Reading a Helical Minibinder Against One Target, Variant by Variant

The target is 5-carboxymethyl-2-hydroxymuconate isomerase from Hahella.

Target sequence: MPHLTLEYTSNLRGAADFQRLFNDIHTRMMSTGEFSLNDIKSRAYEATEYVIGDGDIGRSFVHLKVALLAGRSQEQKQLVGDLCLQALREAYQKELLSGDCQLCVELLDIHRENYFKALA

Starting binder, a 70-residue minibinder: MAEIARQAAELGRRMVGAGPEEEQEIELQLLLLAHRIKESGLTDPATKALKAAIFAMVHELAERRYQRNQ

Predicted structure:
Amino acid sequence: MPHLTLEYTSNLRGAADFQRLFNDIHTRMMSTGEFSLNDIKSRAYEATEYVIGDGDIGRSFVHLKVALLAGRSQEQKQLVGDLCLQALREAYQKELLSGDCQLCVELLDIHRENYFKALA
Amino acid sequence: MAEIARQAAELGRRMVGAGPEEEQEIELQLLLLAHRIKESGLTDPATKALKAAIFAMVHELAERRYQRNQ
Repeated sequence: MPHLTLEYTSNLRGAADFQRLFNDIHTRMMSTGEFSLNDIKSRAYEATEYVIGDGDIGRSFVHLKVALLAGRSQEQKQLVGDLCLQALREAYQKELLSGDCQLCVELLDIHRENYFKALA
Repeated sequence: MAEIARQAAELGRRMVGAGPEEEQEIELQLLLLAHRIKESGLTDPATKALKAAIFAMVHELAERRYQRNQ
């Protein structure tokens, strides 16, 4: 049951079209054959308060957490991480030009015994 | 730094009345100037102020784009 949480610094507001970005990521994830499209849930949050390192002006980040059911091999996680990072690089390619924007993808495990879902 | 400041000022003047296509070009140029500042390694107050002005213009252009798409 994938859950994607994207956080971005407020100085990146308006840089990405999140509907397009999440649809792209969902399509890439589905292409692995490991996920049902309807199970992938994505959301984005703006960090209006943030500091990066020494606080120099112009620095920004995007952090995508990808929570997947535990038990996948490192190779499977690497593939998902690479596909997500590719999508982020395309979405933020202009912002990357400054050299002050960092794009990060983190894979997290969901343990089945701790995950509860209600269906209608 | 003086050349970067001159170029940034000209880009700021071009933002007045710019249409979306010109705004995209201006934003690209501003980000490339920010990259040149980063490559210089300079951190004196004047350089920091120039970097802040450049990113203020970048953020203004991004806000214009966001508002157009609402």

Every structure and every verdict on binding below comes from computation, not from an experiment.

1. Q: Up, down, or flat: predicted binding after Leu32Met + Lys51Gly + Ala52Leu, with position 32 in the binder's helix 2 and the other two in helix 3?
A: Down, by prediction. The parent here is the starting binder, and it stays the parent. Neither it nor the variant has a pose the model trusts, so the contacts cannot explain the drop. What is certain is the chemistry: Lys51Gly removes a positive charge and a long side chain, while the other two mutations exchange one hydrophobic residue for another. Which of the three matters is unresolved.

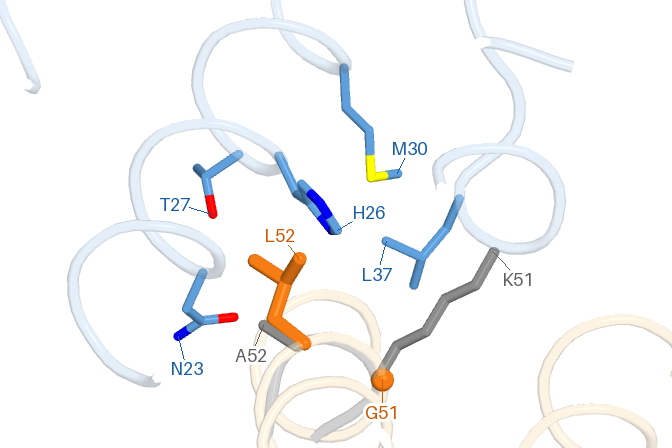
Close-up of Lys51Gly + Ala52Leu, old side chains gray and new ones orange, with the old binder laid onto the new pose and target residues Asn23, His26, Thr27, Met30 and Leu37 in blue. Throughout, dashed lines are the polar contacts of just the one model drawn; a bond that most other predictions lack is treated as absent in the text.

2. Q: How would you rate Glu27Gln, in helix 2, as a modification to the binder's predicted binding?
A: Harmful, most likely. The parent is unchanged. Glutamine is about the size of glutamate but carries no charge, so a lost negative charge may be the reason. Without a reliable pose for either version, no contact can confirm that.

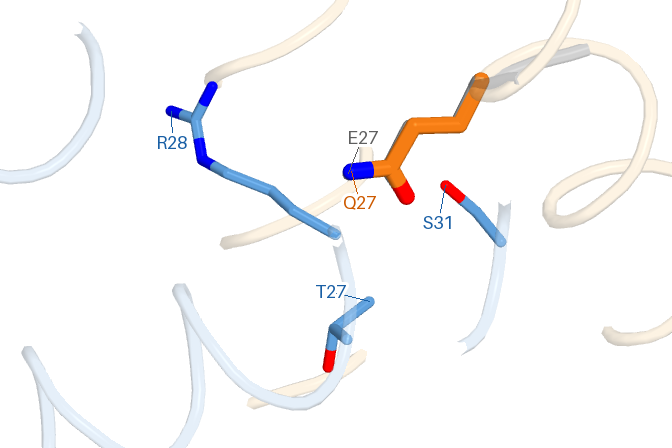
Close-up of Glu27Gln, with the old binder laid onto the new pose and target residues Thr27, Arg28 and Ser31.

3. Q: Does Ala62Lys, in helix 3, confer improved recognition of the target?
A: Yes, predicted recognition improves, and by a large margin. The variant becomes the parent, so Lys62 is carried forward. The model now settles on a confident pose, in which Lys62 lies against the target's Leu12, Ala15 and Glu95 and forms a salt bridge with Glu95. The alanine it replaces is small and uncharged, so it could not make that ionic contact. The new charge pairing probably accounts for much of the gain.

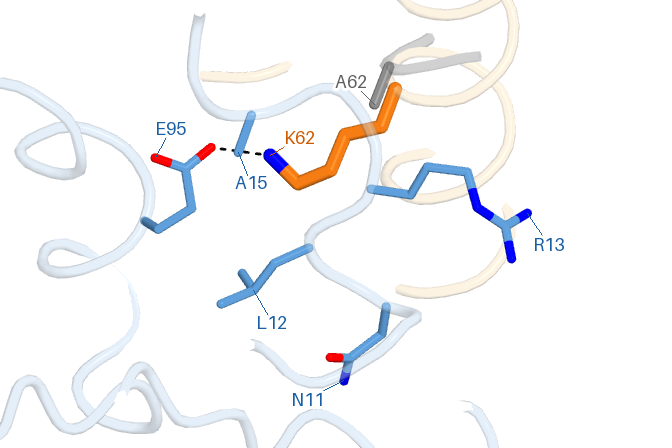
Close-up of Ala62Lys, with target residues Asn11, Leu12, Arg13, Ala15 and Glu95.

4. Q: If you can, please tell me: with the Gln24Asp + Leu31His + His35Lys variant, all in helix 2, does the binder become less sticky toward the target?
A: No, it is predicted to become stickier. All three mutations join the parent. Gln24 had a hydrogen bond to the target's Lys94, whereas Asp24 only grazes that residue. Leu31 touched Lys94 alone; His31 hydrogen-bonds to the Lys94 backbone and also contacts Glu95 and Leu97. Position 35 keeps Ser98 and adds Leu97. Elsewhere, the binder's Lys38 gains a hydrogen bond to the backbone of Gly99. The polar histidine may help by bonding where leucine could not, but the three mutations arrive together and the credit cannot be divided.

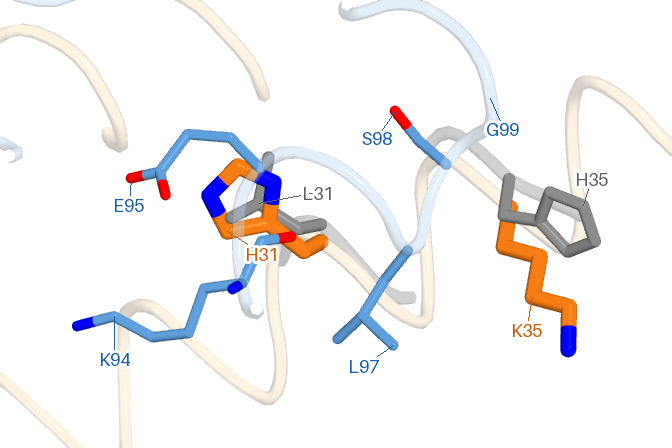
Close-up of Leu31His + His35Lys, with target residues Lys94, Glu95, Leu97, Ser98 and Gly99.

5. Q: Sort Arg65Tyr, in helix 3, into one of three bins: stronger binder, weaker binder, or no change.
A: Weaker binder, by prediction, so the parent keeps Arg65. That arginine hydrogen-bonds to the backbone of the target's Gly14, although it also sits near the like-charged Lys94. Tyr65 rests against Gly14 without the hydrogen bond. Losing that bond seems to cost more than relieving the charge repulsion gains.

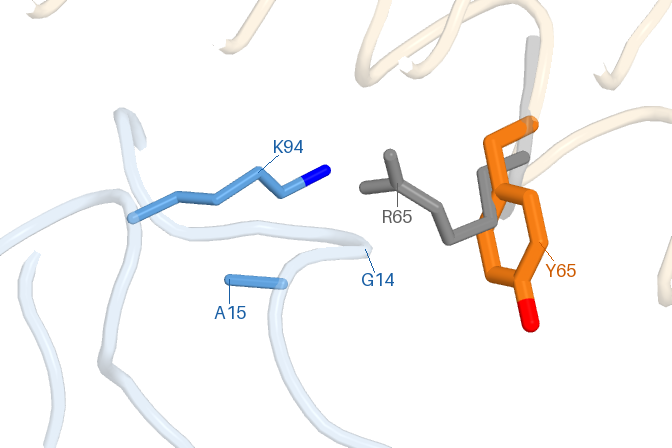
Close-up of Arg65Tyr, with target residues Gly14, Ala15 and Lys94.

6. Q: Does His31Gln + Leu32Ala + Lys48Arg, the first two in helix 2 and the last in helix 3, disrupt the binder's association with the target?
A: Yes, association is predicted to be badly disrupted, and the parent stands. In the parent, His31 bonds to the Lys94 backbone and touches Lys94, Glu95 and Leu97; Leu32 lies against Leu97; and Lys48 forms a salt bridge with Asp56. The variant has no trustworthy pose to compare. Lys48Arg preserves the positive charge, while Leu32Ala trims a hydrophobic side chain that met a hydrophobic partner, which may be part of the trouble. No single mutation can be blamed.

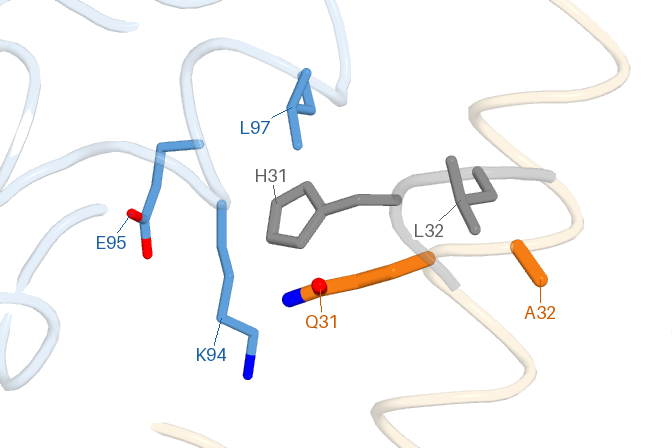
Close-up of His31Gln + Leu32Ala, with target residues Lys94, Glu95 and Leu97.

7. Q: Up, down, or flat: predicted binding after Ala34Val + Lys62Pro + Arg65Tyr, with position 34 in helix 2 and the others in helix 3?
A: Down, and steeply, by prediction. The parent is retained. Its Ala34 hardly meets Ser98, but Lys62 pairs with Glu95 and Arg65 bonds to the Gly14 backbone. The variant's pose is not reliable. Arg65Tyr alone gave a smaller predicted drop, so something more is probably lost here. Proline's lack of a charge to offer Glu95 is a likely contributor, though this variant does not isolate it.

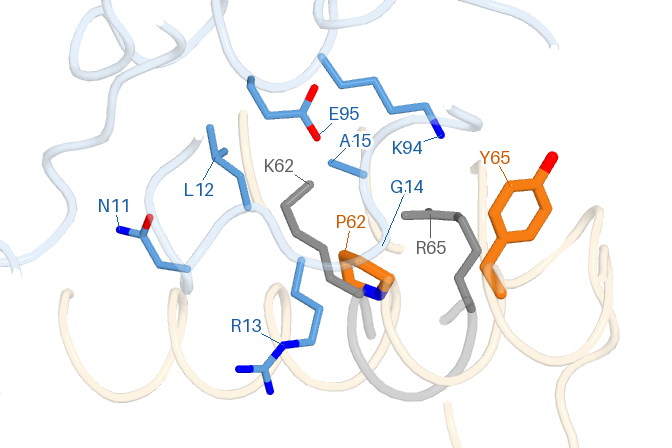
Close-up of Lys62Pro + Arg65Tyr, with target residues Asn11, Leu12, Arg13, Gly14, Ala15, Lys94 and Glu95.

8. Q: How would you rate Glu27Lys, in helix 2, as a modification to the binder's predicted binding?
A: Harmful, most likely, and severely so. The parent keeps Glu27, which forms a salt bridge with the target's Lys94 despite having the like-charged Glu95 close by. Lysine reverses the charge, so it would probably repel Lys94 where glutamate attracted it. The model finds no confident pose for the variant. This mutation is made alone, so the predicted loss belongs to it.

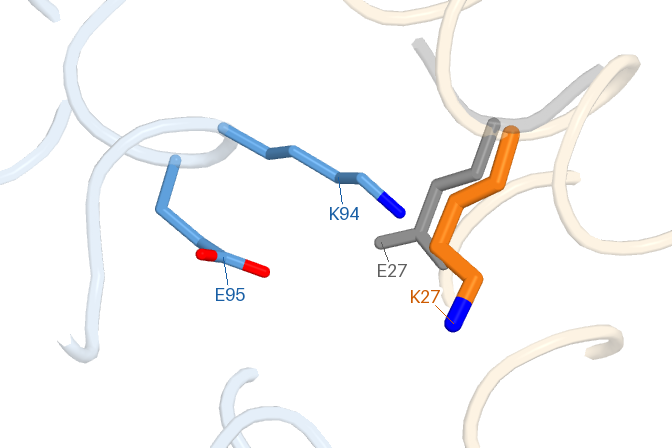
Close-up of Glu27Lys, with target residues Lys94 and Glu95.

9. Q: Does Leu28Ile, in helix 2, confer improved recognition of the target?
A: Yes, predicted recognition improves, and Ile28 enters the parent. Leu28 touched only Lys94; Ile28 reaches Leu97 as well. Around it, Glu27 now also lies against Lys94, Arg65 adds a hydrogen bond to the Ala15 backbone, and Tyr66 meets Gly14. There are losses too: His31 gives up its hydrogen bond to the Lys94 backbone, and the binder's Glu63 gives up a salt bridge with Arg13. The two side chains are equal in size and both hydrophobic, so the benefit probably lies in their different shapes.

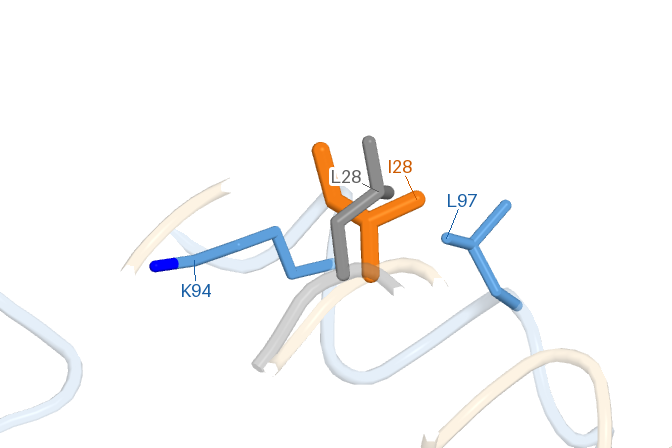
Close-up of Leu28Ile, with target residues Lys94 and Leu97.

10. Q: If you can, please tell me: with the His59Glu + Lys62Arg + Arg65Asn variant, all in helix 3, does the binder become less sticky toward the target?
A: Yes, less sticky, by prediction. The parent remains. Position 59 still touches Asn11. Arg62 keeps the salt bridge with Glu95 and even adds a hydrogen bond to the Asn11 backbone. Asn65, however, barely reaches Gly14, and the hydrogen bonds Arg65 made to the Gly14 and Ala15 backbones are gone. Tyr66 also loses Arg13. Asparagine's shorter side chain is a plausible cause, but the variant does not single it out.

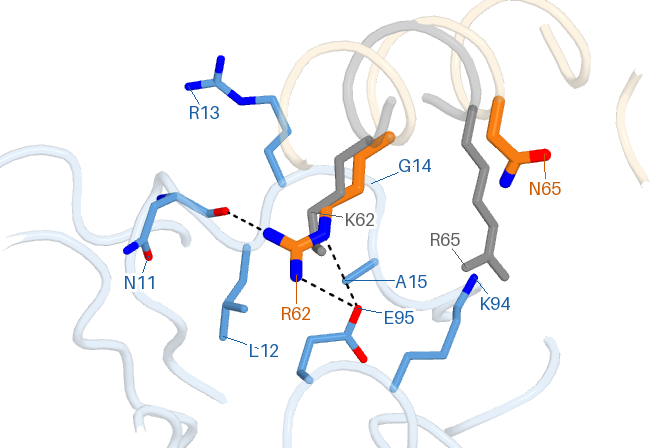
Close-up of Lys62Arg + Arg65Asn, with target residues Asn11, Leu12, Arg13, Gly14, Ala15, Lys94 and Glu95.

11. Q: Sort Leu32His + Lys35Met + Arg65Trp, the first two in helix 2 and the last in helix 3, into one of three bins: stronger binder, weaker binder, or no change.
A: Weaker binder, by a large predicted margin, so the parent holds. His32 still touches Leu97, and Met35 still touches Ser98. The clearest change is at position 65, where tryptophan lies against Gly14 and Asp17 but makes neither of arginine's backbone hydrogen bonds. Bulk and aromaticity do not appear to replace them, though the other two mutations may share the blame.

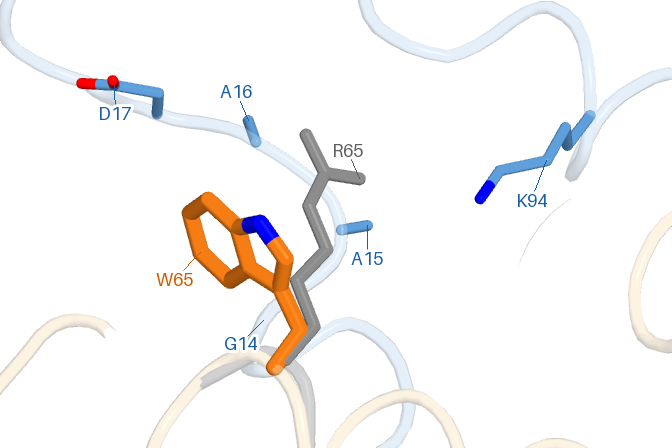
Close-up of Arg65Trp, with target residues Gly14, Ala15, Ala16, Asp17 and Lys94.

12. Q: Does Glu27Lys + Ile28Met + Ala52Arg, the first two in helix 2 and the last in helix 3, disrupt the binder's association with the target?
A: Yes, association is predicted to be strongly disrupted, and the parent is kept. It has Glu27 paired with Lys94, Ile28 against Lys94 and Leu97, and Ala52 only just meeting Ile57. No reliable pose survives the changes. Glu27Lys alone already brought a large predicted loss, so the reversed charge beside Lys94 is probably enough to explain this one. What the other two add is unknown.

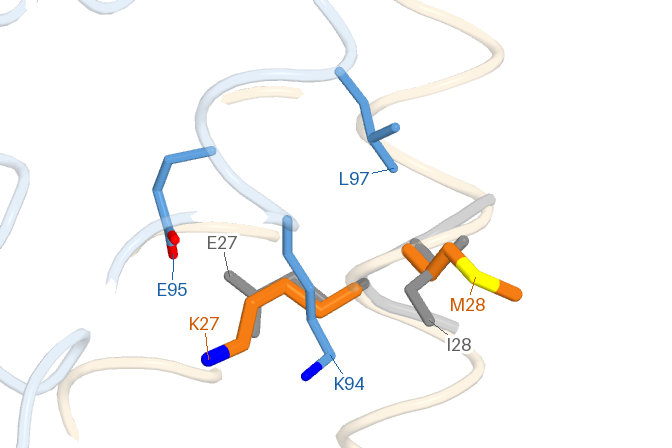
Close-up of Glu27Lys + Ile28Met, with target residues Lys94, Glu95 and Leu97.

13. Q: Up, down, or flat: predicted binding after Phe55Val, in helix 3?
A: Flat, by prediction, and the parent keeps Phe55. Phenylalanine lies against Gly58; valine touches Gly58 and Ile57, while Arg65 loses its hydrogen bond to the Ala15 backbone. Both residues are hydrophobic, which may be all this position needs.

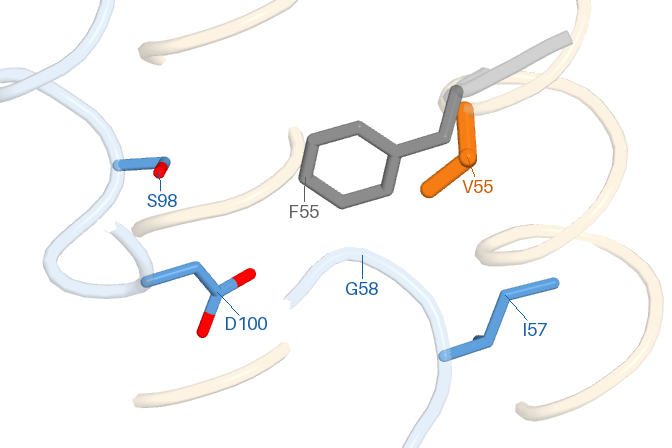
Close-up of Phe55Val, with target residues Ile57, Gly58, Ser98 and Asp100.

14. Q: How would you rate Asp24Glu + Lys51Met + Tyr66Gln, with position 24 in helix 2 and the others in helix 3, as a modification to the binder's predicted binding?
A: Harmful, most likely, and by a wide margin. The parent is unchanged. Glu24 keeps the salt bridge that Asp24 now makes with Lys94. Met51 still touches Ile57 but loses Lys51's salt bridges with Asp56 and Asp100, and Gln66 scarcely meets Arg13 and Gly14, where Tyr66 sat firmly. Methionine has no charge to offer two aspartates, which is the likeliest reason, though Tyr66Gln could contribute.

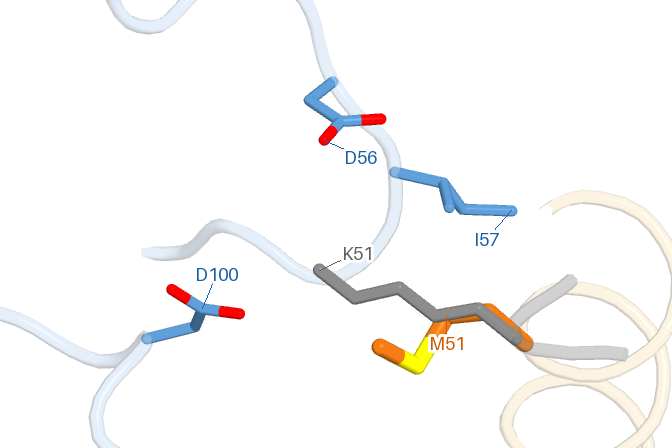
Close-up of Lys51Met, with target residues Asp56, Ile57 and Asp100.

15. Q: Does Glu27Trp + His31Met + Lys35Asp, all in helix 2, confer improved recognition of the target?
A: No, predicted recognition worsens greatly, and the parent stays. It has Glu27 paired with Lys94, His31 against Lys94, Glu95 and Leu97, and Lys35 against Ser98. The variant has no dependable pose. Tryptophan cannot supply the negative charge that met Lys94, which probably hurts, but the three effects cannot be separated.

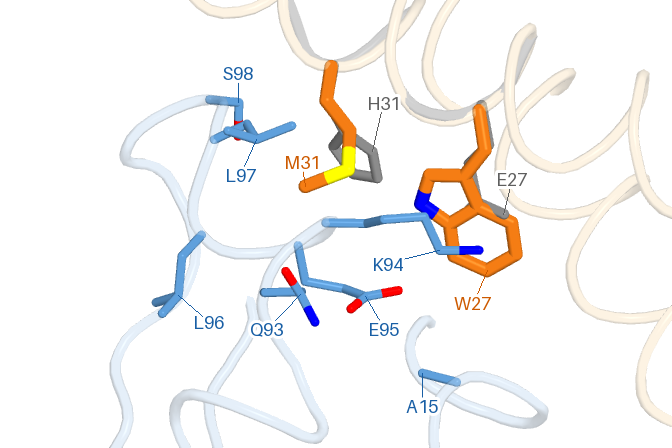
Close-up of Glu27Trp + His31Met, with the variant laid onto the earlier design's pose and target residues Ala15, Gln93, Lys94, Glu95, Leu96, Leu97 and Ser98.

16. Q: If you can, please tell me: with the His31Trp + Lys38Gln + Lys51Tyr variant, the first two in helix 2 and the last in helix 3, does the binder become less sticky toward the target?
A: Yes, much less sticky, by prediction, and the parent is retained. The binder is modelled in a different place: Trp31 meets the target's Met30 and Leu37, Gln38 hydrogen-bonds to the Phe35 backbone, and Tyr51 bonds to the Met30 backbone and touches Ser31 and Gly33. In the parent, Lys38 pairs with Asp100 and Lys51 with Asp56 and Asp100. Removing both positive charges probably weakens the hold on the original site, but His31Trp changes at the same time.

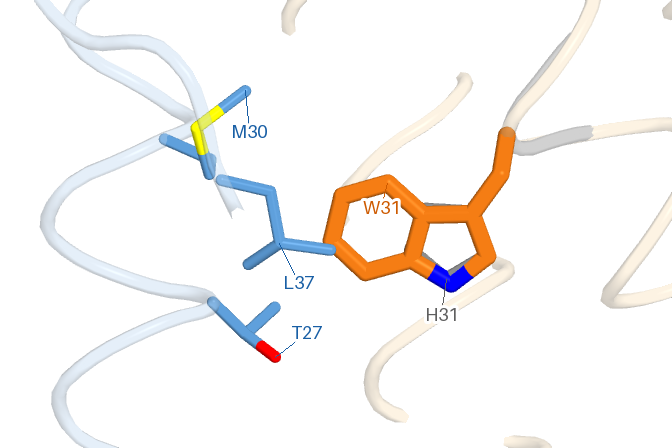
Close-up of His31Trp, with the old binder laid onto the new pose and target residues Thr27, Met30 and Leu37.

The best design is therefore the parent from the Leu28Ile step. It carries Gln24Asp + Leu28Ile + Leu31His + His35Lys + Ala62Lys and is predicted to bind far better than the starting binder.

Final binder sequence: MAEIARQAAELGRRMVGAGPEEEDEIEIQLHLLAKRIKESGLTDPATKALKAAIFAMVHELKERRYQRNQ

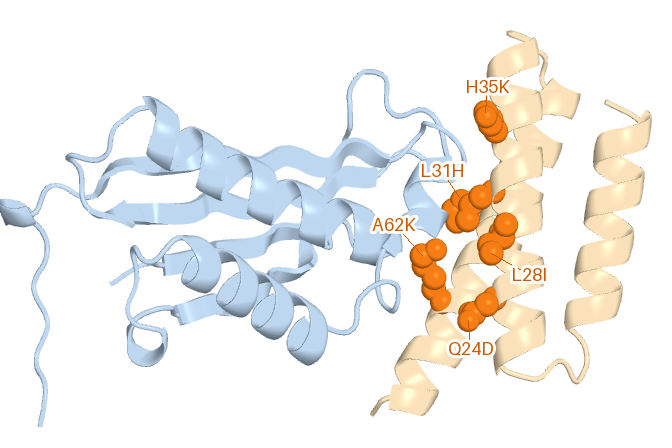
The whole final complex, target pale blue and binder pale orange, with the side chains that differ from the start as orange spheres.

What does this target want from a binder? The predictions favor matched charges around a small hydrophobic patch. Position 27 needs a negative side chain for the target's Lys94: reversing the charge alone is predicted to be very costly, and the neutral replacements also fare worse. Aspartate at 24 faces the same lysine, and glutamate can keep that salt bridge. Position 62 favors a positive side chain for Glu95; arginine keeps the pairing, but was tried only in company. Lysines at 38 and 51 suit Asp100 and Asp56, and variants that drop those charges do poorly, though always alongside other mutations.

Position 65 favors arginine, which bonds to the backbone at Gly14 and Ala15; tyrosine alone is predicted to be weaker, and asparagine and tryptophan appear only in weaker combinations. Near Leu97, isoleucine at 28 is favored over leucine, and leucine at 32 is a sensible choice, though its replacements were never tested alone. Position 55 tolerates phenylalanine or valine. Histidine at 31 and tyrosine at 66 make useful contacts, but their separate worth is unproven. Above all, avoid placing a positive charge at 27, and be wary of giving up the positive charges that face Glu95, Asp56 and Asp100.